Side-chain recognition between a minibinder and a LuxR-related regulator

The starting design is a 66-residue, three-helix minibinder that lays its first two helices against a LuxR C-terminal-related transcriptional regulator from Streptomyces. All structures and effects on binding described here are computed predictions, not laboratory measurements.

Target: MTTPAALTPRQRQVLVLAANGHGDTSIGHAIGISRATVRRHLQGAFGVLGVRDRTQAVAVALRLGEVALGDVRVPVTSPLGPQQTREGPSVAA

Starting design: SADEDAEALIIVIEVFIANLGDDAEEQFRGHEKFGKELIAEGLSPETKKRLEDALRRAKEALEAAQ

A model of the two together, with the target as the first chain:
Amino acid sequence: MTTPAALTPRQRQVLVLAANGHGDTSIGHAIGISRATVRRHLQGAFGVLGVRDRTQAVAVALRLGEVALGDVRVPVTSPLGPQQTREGPSVAA
Amino acid sequence: SADEDAEALIIVIEVFIANLGDDAEEQFRGHEKFGKELIAEGLSPETKKRLEDALRRAKEALEAAQ
Repeated sequence: MTTPAALTPRQRQVLVLAANGHGDTSIGHAIGISRATVRRHLQGAFGVLGVRDRTQAVAVALRLGEVALGDVRVPVTSPLGPQQTREGPSVAA
Repeated sequence: SADEDAEALIIVIEVFIANLGDDAEEQFRGHEKFGKELIAEGLSPETKKRLEDALRRAKEALEAAQ
């Protein structure tokens, strides 16, 4: 039995910034917390998502919709294109 | 599915290329490791090619930033 645990708002916020390629220091600067606190939030998110590292955490969060495609800033020339919105895949129905 | 995970990883890699951050080498190693695991699980040919190309471009971007 697998129960998807809910990310806290802070864990989700940190994951969104991590999904945008920011390191722990840059994340802390953006939201006004220490690098150590950022790492604690990331480690908590790893536990919630059942993953071992940051890459898996961000990828799984994107797949599950915990991080919306509209929250990720990709270049216009990306294979994903400029058509992404903040609504994400769950509104496609 | 492994294809869905690979598509998410491609997004992660594209953002990584655009934002080579403080831990770029460490981030790349993580991306490469997960990418290889997904390829080993079996991906559609199209998704596999896209993922391999993204990883190659990420390595090139990392090397260029030195």

On binder helix 1, Asp5 forms a salt bridge with target Arg63, while Ala8, Ile11 and Val12 cover a nonpolar target patch including Val58, Ala59 and Leu62. Binder Glu14, Val15, Ala18 and Asn19 lie along target Asn20 and the loop from Val72 to Pro79. From binder helix 2, His31 and Phe34 converge on target Thr55.

Each mutant carries substitutions in the binder and is compared with the parent sequence, the best design so far.

1. Ile11Lys, Glu14Lys, Gln27Leu and Arg57Met come together. Ile11 rests against target Leu62, Leu69 and Leu80, and Glu14 against target Pro79. Predicted affinity falls sharply, and no reliable complex emerges. A charge forced into the nonpolar patch is a plausible cause.

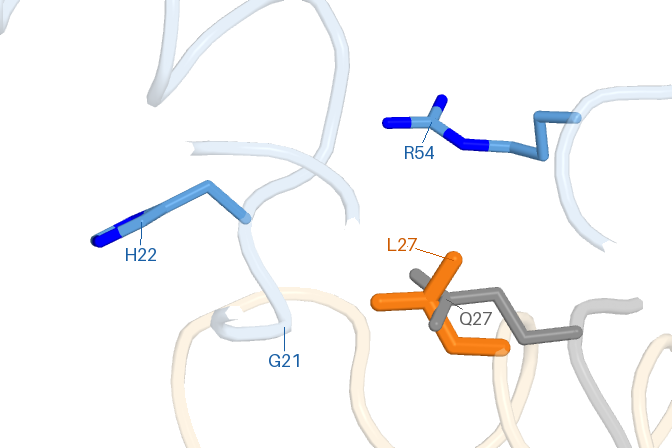
Gln27Leu, with the old side chain gray and the new orange, beside target Gly21, His22 and Arg54 in blue. Dashes in these pictures mark polar contacts in a single prediction; only those that persist from model to model count as bonds in the text.

2. Ala8Val, Gly30Glu and Lys33Gly replace an alanine on target Ala59, a glycine grazing target Thr55 and a free lysine. The set is predicted to be harmful. Val8 adds target Leu62, but binder Val12 loses target Val58, and Glu30 approaches target Asp53. Crowding and charge repulsion may both contribute.

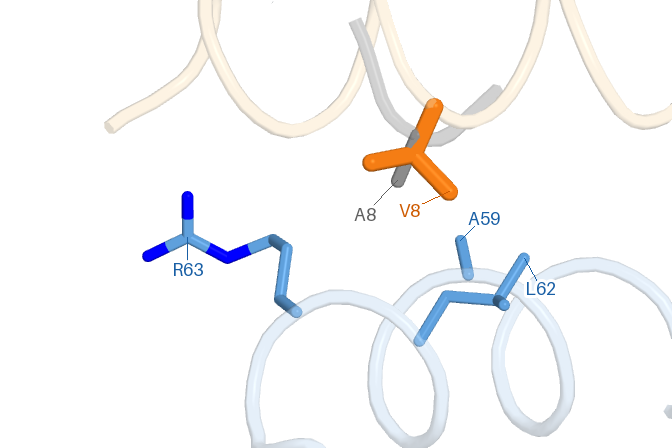
Ala8Val with target Ala59, Leu62 and Arg63.

3. Val12Tyr and Val15Tyr accompany Gly21Ser. Val12 touches target Val58, and Val15 target Asn20, Val72 and Val74. Predicted affinity drops steeply. The binder has no dependable placement, perhaps because aromatic rings overfill the valine sites.

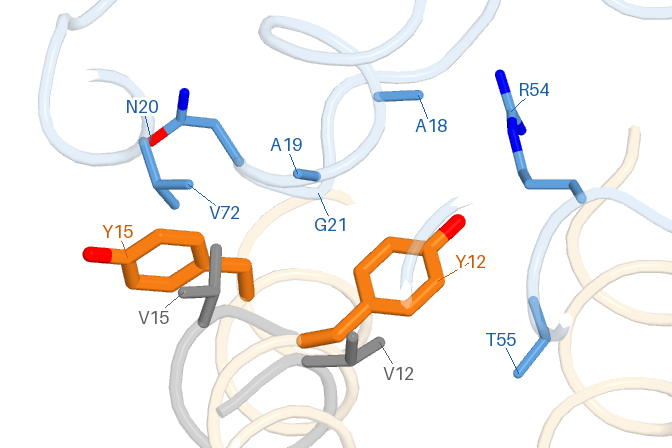
Val15Tyr and Val12Tyr near target Asn20, Thr55 and Val72.

4. Leu9Val, Ile11Ala, Asn19Arg and Asp22Glu alter, among others, the isoleucine on the target's leucines and the asparagine hydrogen-bonded to target Asn20's backbone. Predicted affinity falls. Arg19 keeps that bond and Glu22 bonds to target Thr25 and Ser26, but Ala11 scarcely reaches target Leu69. Lost nonpolar burial probably outweighs the polar gains.

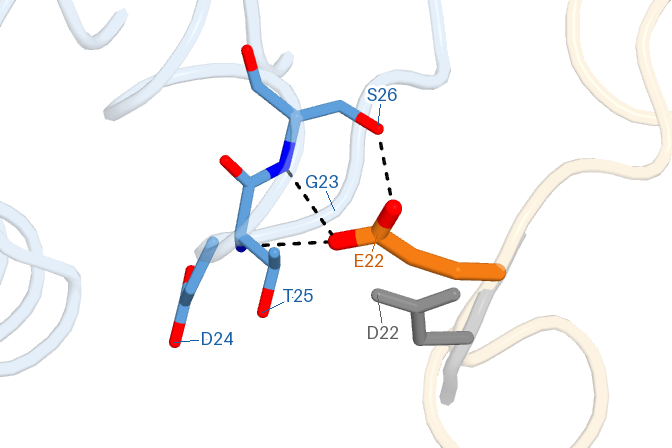
Asp22Glu beside target Gly23, Thr25 and Ser26.

5. Asp5Gln, Val15Phe and Phe34Tyr change the partner of target Arg63, the valine at target Asn20, and the ring covering target Thr55, Gln56 and Ala59. They are predicted to be very harmful, leaving no credible complex. Added bulk at binder position 15 or 34 may be responsible.

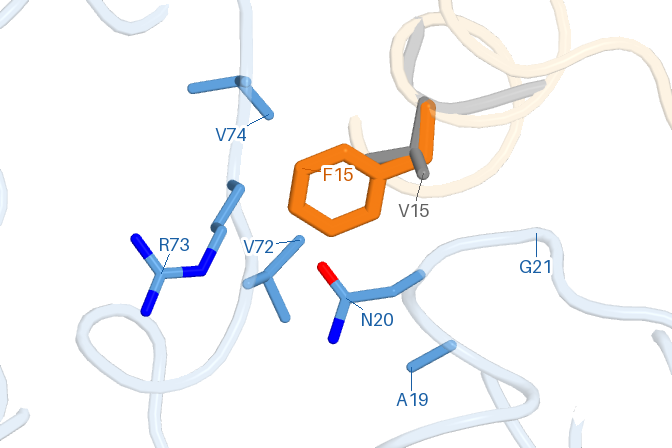
Val15Phe, laid onto the parent's pose, with target Asn20, Val72 and Val74.

6. Glu4Lys and Asp5Glu alter the acids near target Arg63, while Phe34Glu replaces the ring on target Thr55. Predicted affinity plunges and the binding mode becomes uncertain. Glutamate plausibly sacrifices packing while bringing negative charge toward target Asp53.

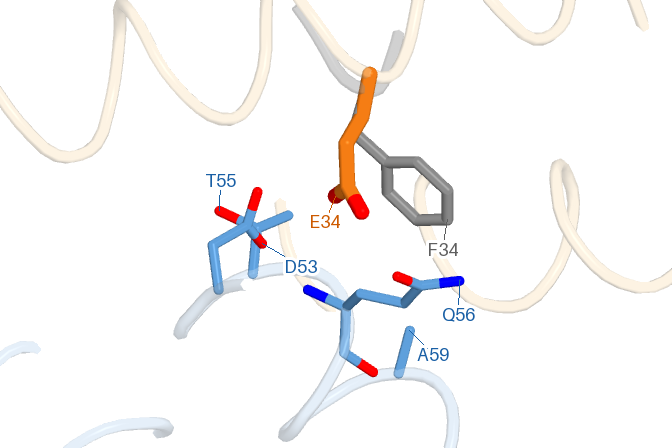
Phe34Glu with target Asp53, Thr55, Gln56 and Ala59.

7. Ala18Gln, Asn19Arg, Gln27Arg and Lys33Arg are combined. Ala18 touches target Pro75, Asn19 bonds to target Asn20, Gln27 brushes target Arg54, and Lys33 is free. Predicted affinity rises, and this mutant becomes the parent sequence. Arg19 keeps the backbone bond and adds target Gly21 and His22, Arg33 forms a salt bridge with target Asp53, and Arg27 lies against target Arg54 despite their like charges. Greater reach seems to widen the interface, though no substitution can be credited alone.

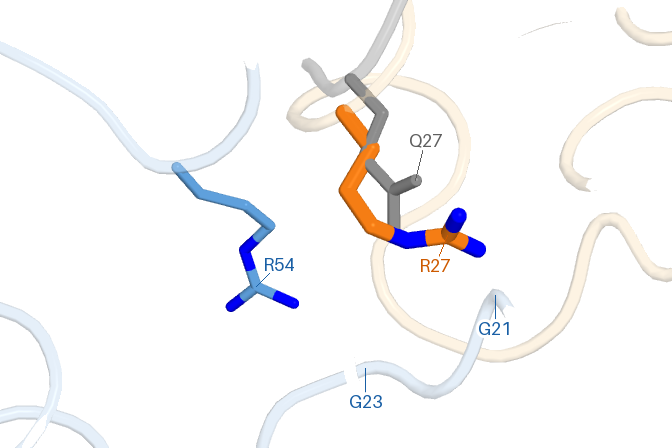
Gln27Arg near target Gly21, Gly23 and Arg54.

8. Glu4Ile, Ala8Trp and Glu26Arg replace residues touching target Arg63, target Ala59 and nothing steady, respectively. The combination is predicted to be severely harmful. No convincing pose remains, probably because tryptophan cannot fit where alanine lets the helices approach closely.

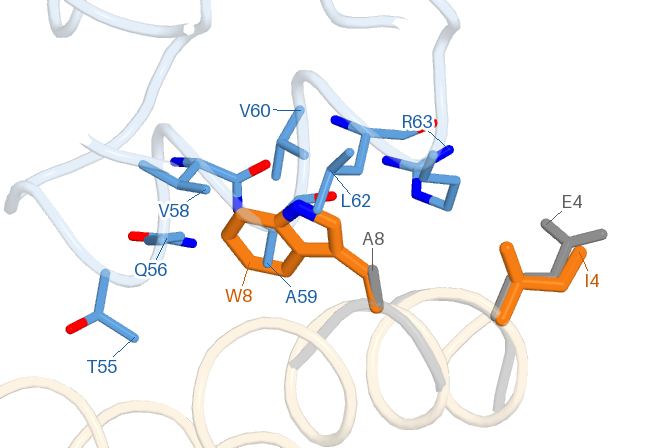
Ala8Trp and Glu4Ile, overlaid on the parent's pose, with target Ala59, Leu62 and Arg63.

9. Glu7Lys and Arg50Lys, both peripheral, accompany His31Phe, whose histidine hydrogen-bonds to target Thr55. Predicted affinity declines. Phe31 still touches the threonine but its ring cannot make the bond, suggesting that this site values polarity as well as shape.

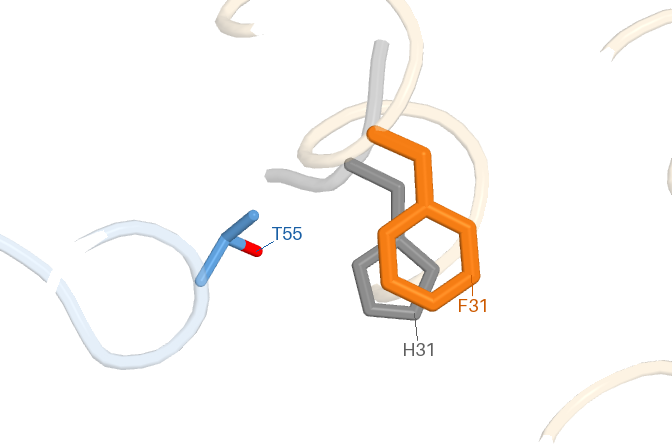
His31Phe against target Thr55.

10. Glu14Arg, Asp22Ala and Phe34Lys affect, respectively, packing on target Pro75 and Ser78, hydrogen bonds to target Gly23 through Ser26, and the ring contact around target Thr55. Predicted affinity falls greatly, with no settled pose. Losing the ring, the bonds or both could account for this.

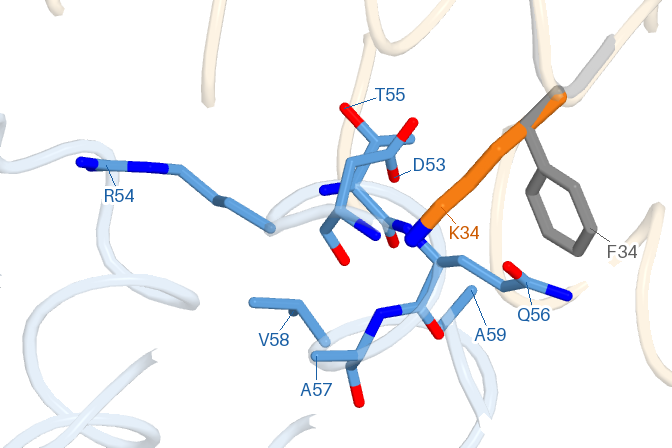
Phe34Lys, placed on the parent's pose, with target Thr55, Gln56 and Ala59.

11. Leu20Met and Asp22Asn join Arg33Gly and Phe34Leu, which replace the partner of target Asp53 and the ring on target Thr55. The mutant is predicted to be very harmful to binding and cannot be placed reliably. Leucine may imitate a flat ring poorly, while glycine removes the salt bridge and may loosen the helix.

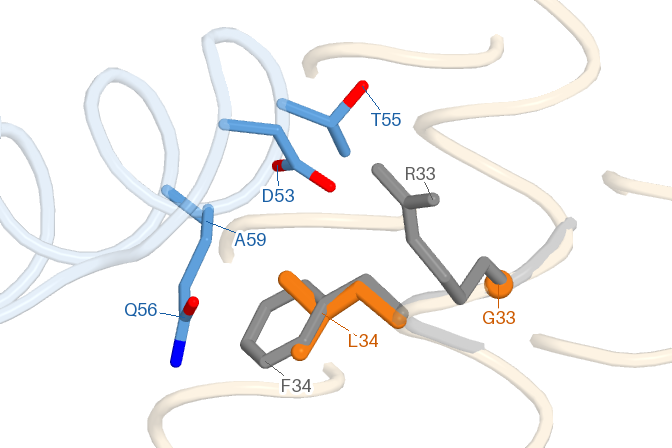
Phe34Leu and Arg33Gly, laid onto the parent's pose, near target Asp53, Thr55 and Ala59.

12. Asp5Gln, Val15Glu and Leu20Met change residues that pair with target Arg63, touch target Asn20 and graze target Gly21, respectively. Predicted affinity drops sharply, and the complex is poorly defined. Burying a carboxylate in the valine's place is a likely cost.

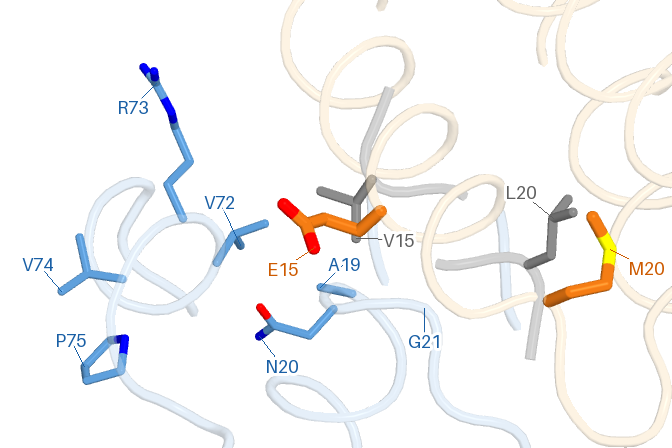
Val15Glu and Leu20Met with target Asn20, Gly21 and Val74.

13. Glu7Lys, Gly30Gln and Gly35Ala alter lightly engaged positions: Glu7 skims target Leu80, Gly30 skims target Asp53 and Thr55, and Gly35 has no partner. They are predicted to be helpful, and all enter the parent sequence. Gln30 packs against target Asp53 and bonds to target Thr55's backbone, while Lys7 reaches target Pro79. Replacing two glycines may also steady helix 2.

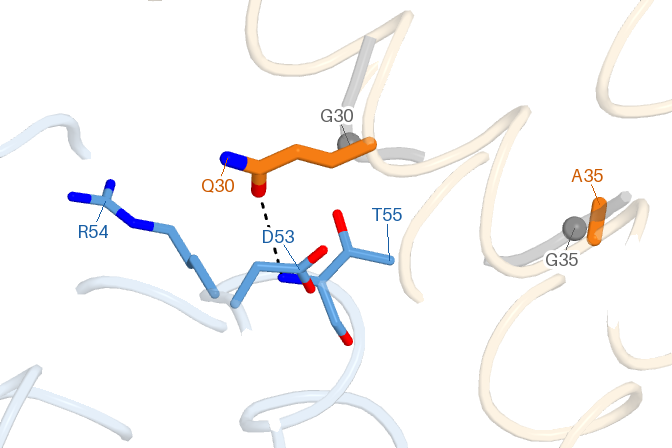
Gly30Gln and Gly35Ala with target Asp53, Arg54 and Thr55.

14. Glu4Pro, Val15Thr, Asp23Asn and Glu37Met come together. Glu4 rests on target Arg63, and Val15 on target Asn20 and Val74. A large fall in predicted affinity follows. Thr15 bonds to the backbone of target Ala19 and Gly21, but binder contacts with target Val74, Val76 and Thr77 are lost. The polar side chain may favor a shift away from that loop, and proline may disturb helix 1.

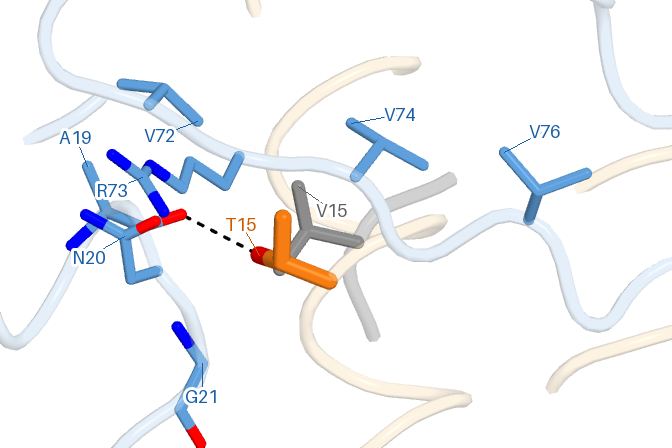
Val15Thr among target Ala19, Asn20, Gly21 and Val74.

15. Asp5Leu replaces the salt-bridge partner of target Arg63, while Arg56Lys and Ala61Lys lie outside the interface. Predicted affinity rises, and all three are carried forward. Leu5 packs against target Val60 and Arg63, and binder Glu14 gains a hydrogen bond to target Ser78. Nonpolar packing may more than repay the lost salt bridge, although the helix 3 substitutions could contribute.

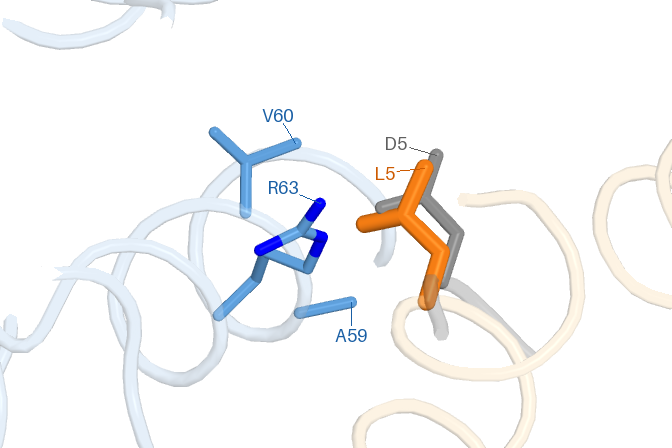
Asp5Leu with target Ala59, Val60 and Arg63.

16. Leu9Phe, Arg19Gln and Phe34His are combined. Leu9 grazes target Thr55 and Ala59, which Phe34 covers, and Arg19 bonds to target Asn20 and His22. The set is predicted to be strongly harmful, and no trustworthy pose results. A smaller, polar ring and a shortened loop side chain may weaken separate anchors.

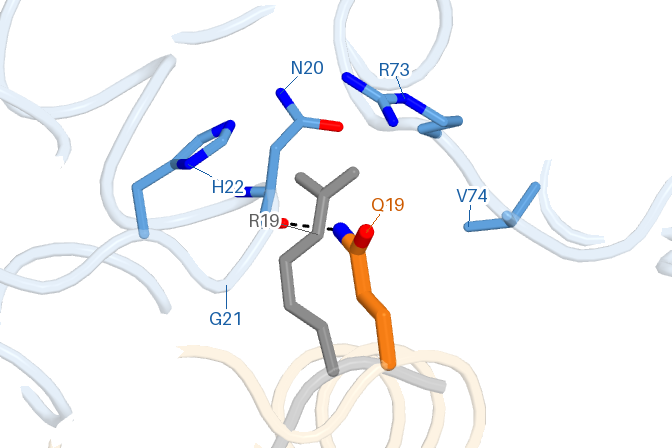
Arg19Gln near target Asn20, Gly21 and His22.

17. Arg27Gln, His31Phe and Arg50Leu replace residues lying on target Arg54, bonding to target Thr55 and brushing target Pro79, respectively. Predicted affinity falls steeply. Leu50 settles on the proline, but Gln27 leaves the arginine and Phe31 lacks the hydrogen bond. Relief of charge repulsion apparently cannot offset these losses and thinner packing along helix 1.

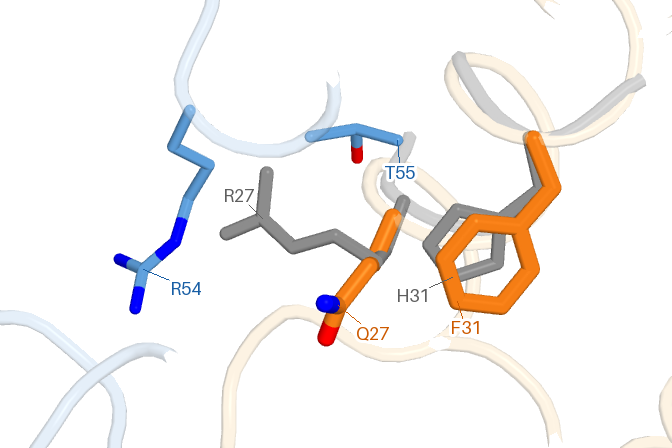
Arg27Gln and His31Phe with target Arg54 and Thr55.

18. Ala8Asp, Arg19Gln and Arg27Leu change the partners of target Ala59, of target Asn20 and His22, and of target Arg54. They are predicted to be highly harmful. Asp8 presses against target Ala59, Leu62 and Arg63, Gln19 loses the hydrogen bonds, and Leu27 retains its packing. A buried charge and a loosened loop are the likely costs.

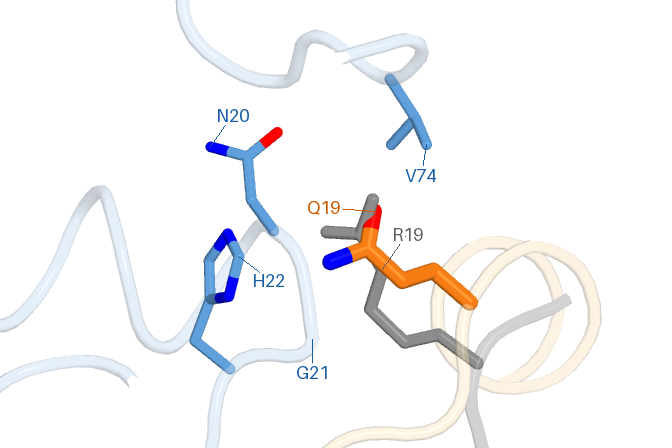
Arg19Gln beside target Asn20, His22 and Val74.

The best design is mutant 15, with predicted affinity far above that of the start. It carries Asp5Leu, Glu7Lys, Ala18Gln, Asn19Arg, Gln27Arg, Gly30Gln, Lys33Arg, Gly35Ala, Arg56Lys and Ala61Lys.

Final design: SADELAKALIIVIEVFIQRLGDDAEERFRQHERFAKELIAEGLSPETKKRLEDALKRAKEKLEAAQ

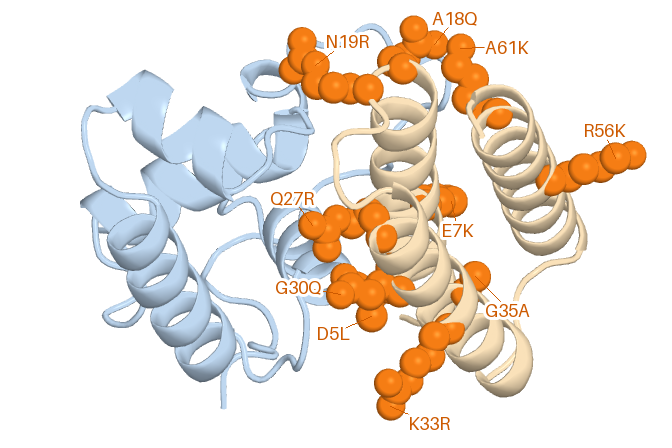
The final complex, with the target pale blue, the binder pale orange and side chains that differ from the start as orange spheres.

The predictions favor a closely fitted nonpolar face on binder helix 1: leucine at 5, small alanine at 8, isoleucine at 11 and compact valines at 12 and 15. On helix 2 they favor Phe34 over target Thr55, Gln56 and Ala59, with binder Gln30 and His31 hydrogen-bonding to that threonine. At the rim they favor long polar side chains, with Arg19 bonding to target Asn20 and His22, and Glu14 to target Thr77 and Ser78. The salt bridge from binder Arg33 is less certain, being absent from the final complex.

Because substitutions come in groups, these preferences are inferences. They argue against bulk or charge at binder positions 8 and 15, shortening or charging Ile11, removing the hydrogen bonds of Arg19 or His31, and replacing Phe34.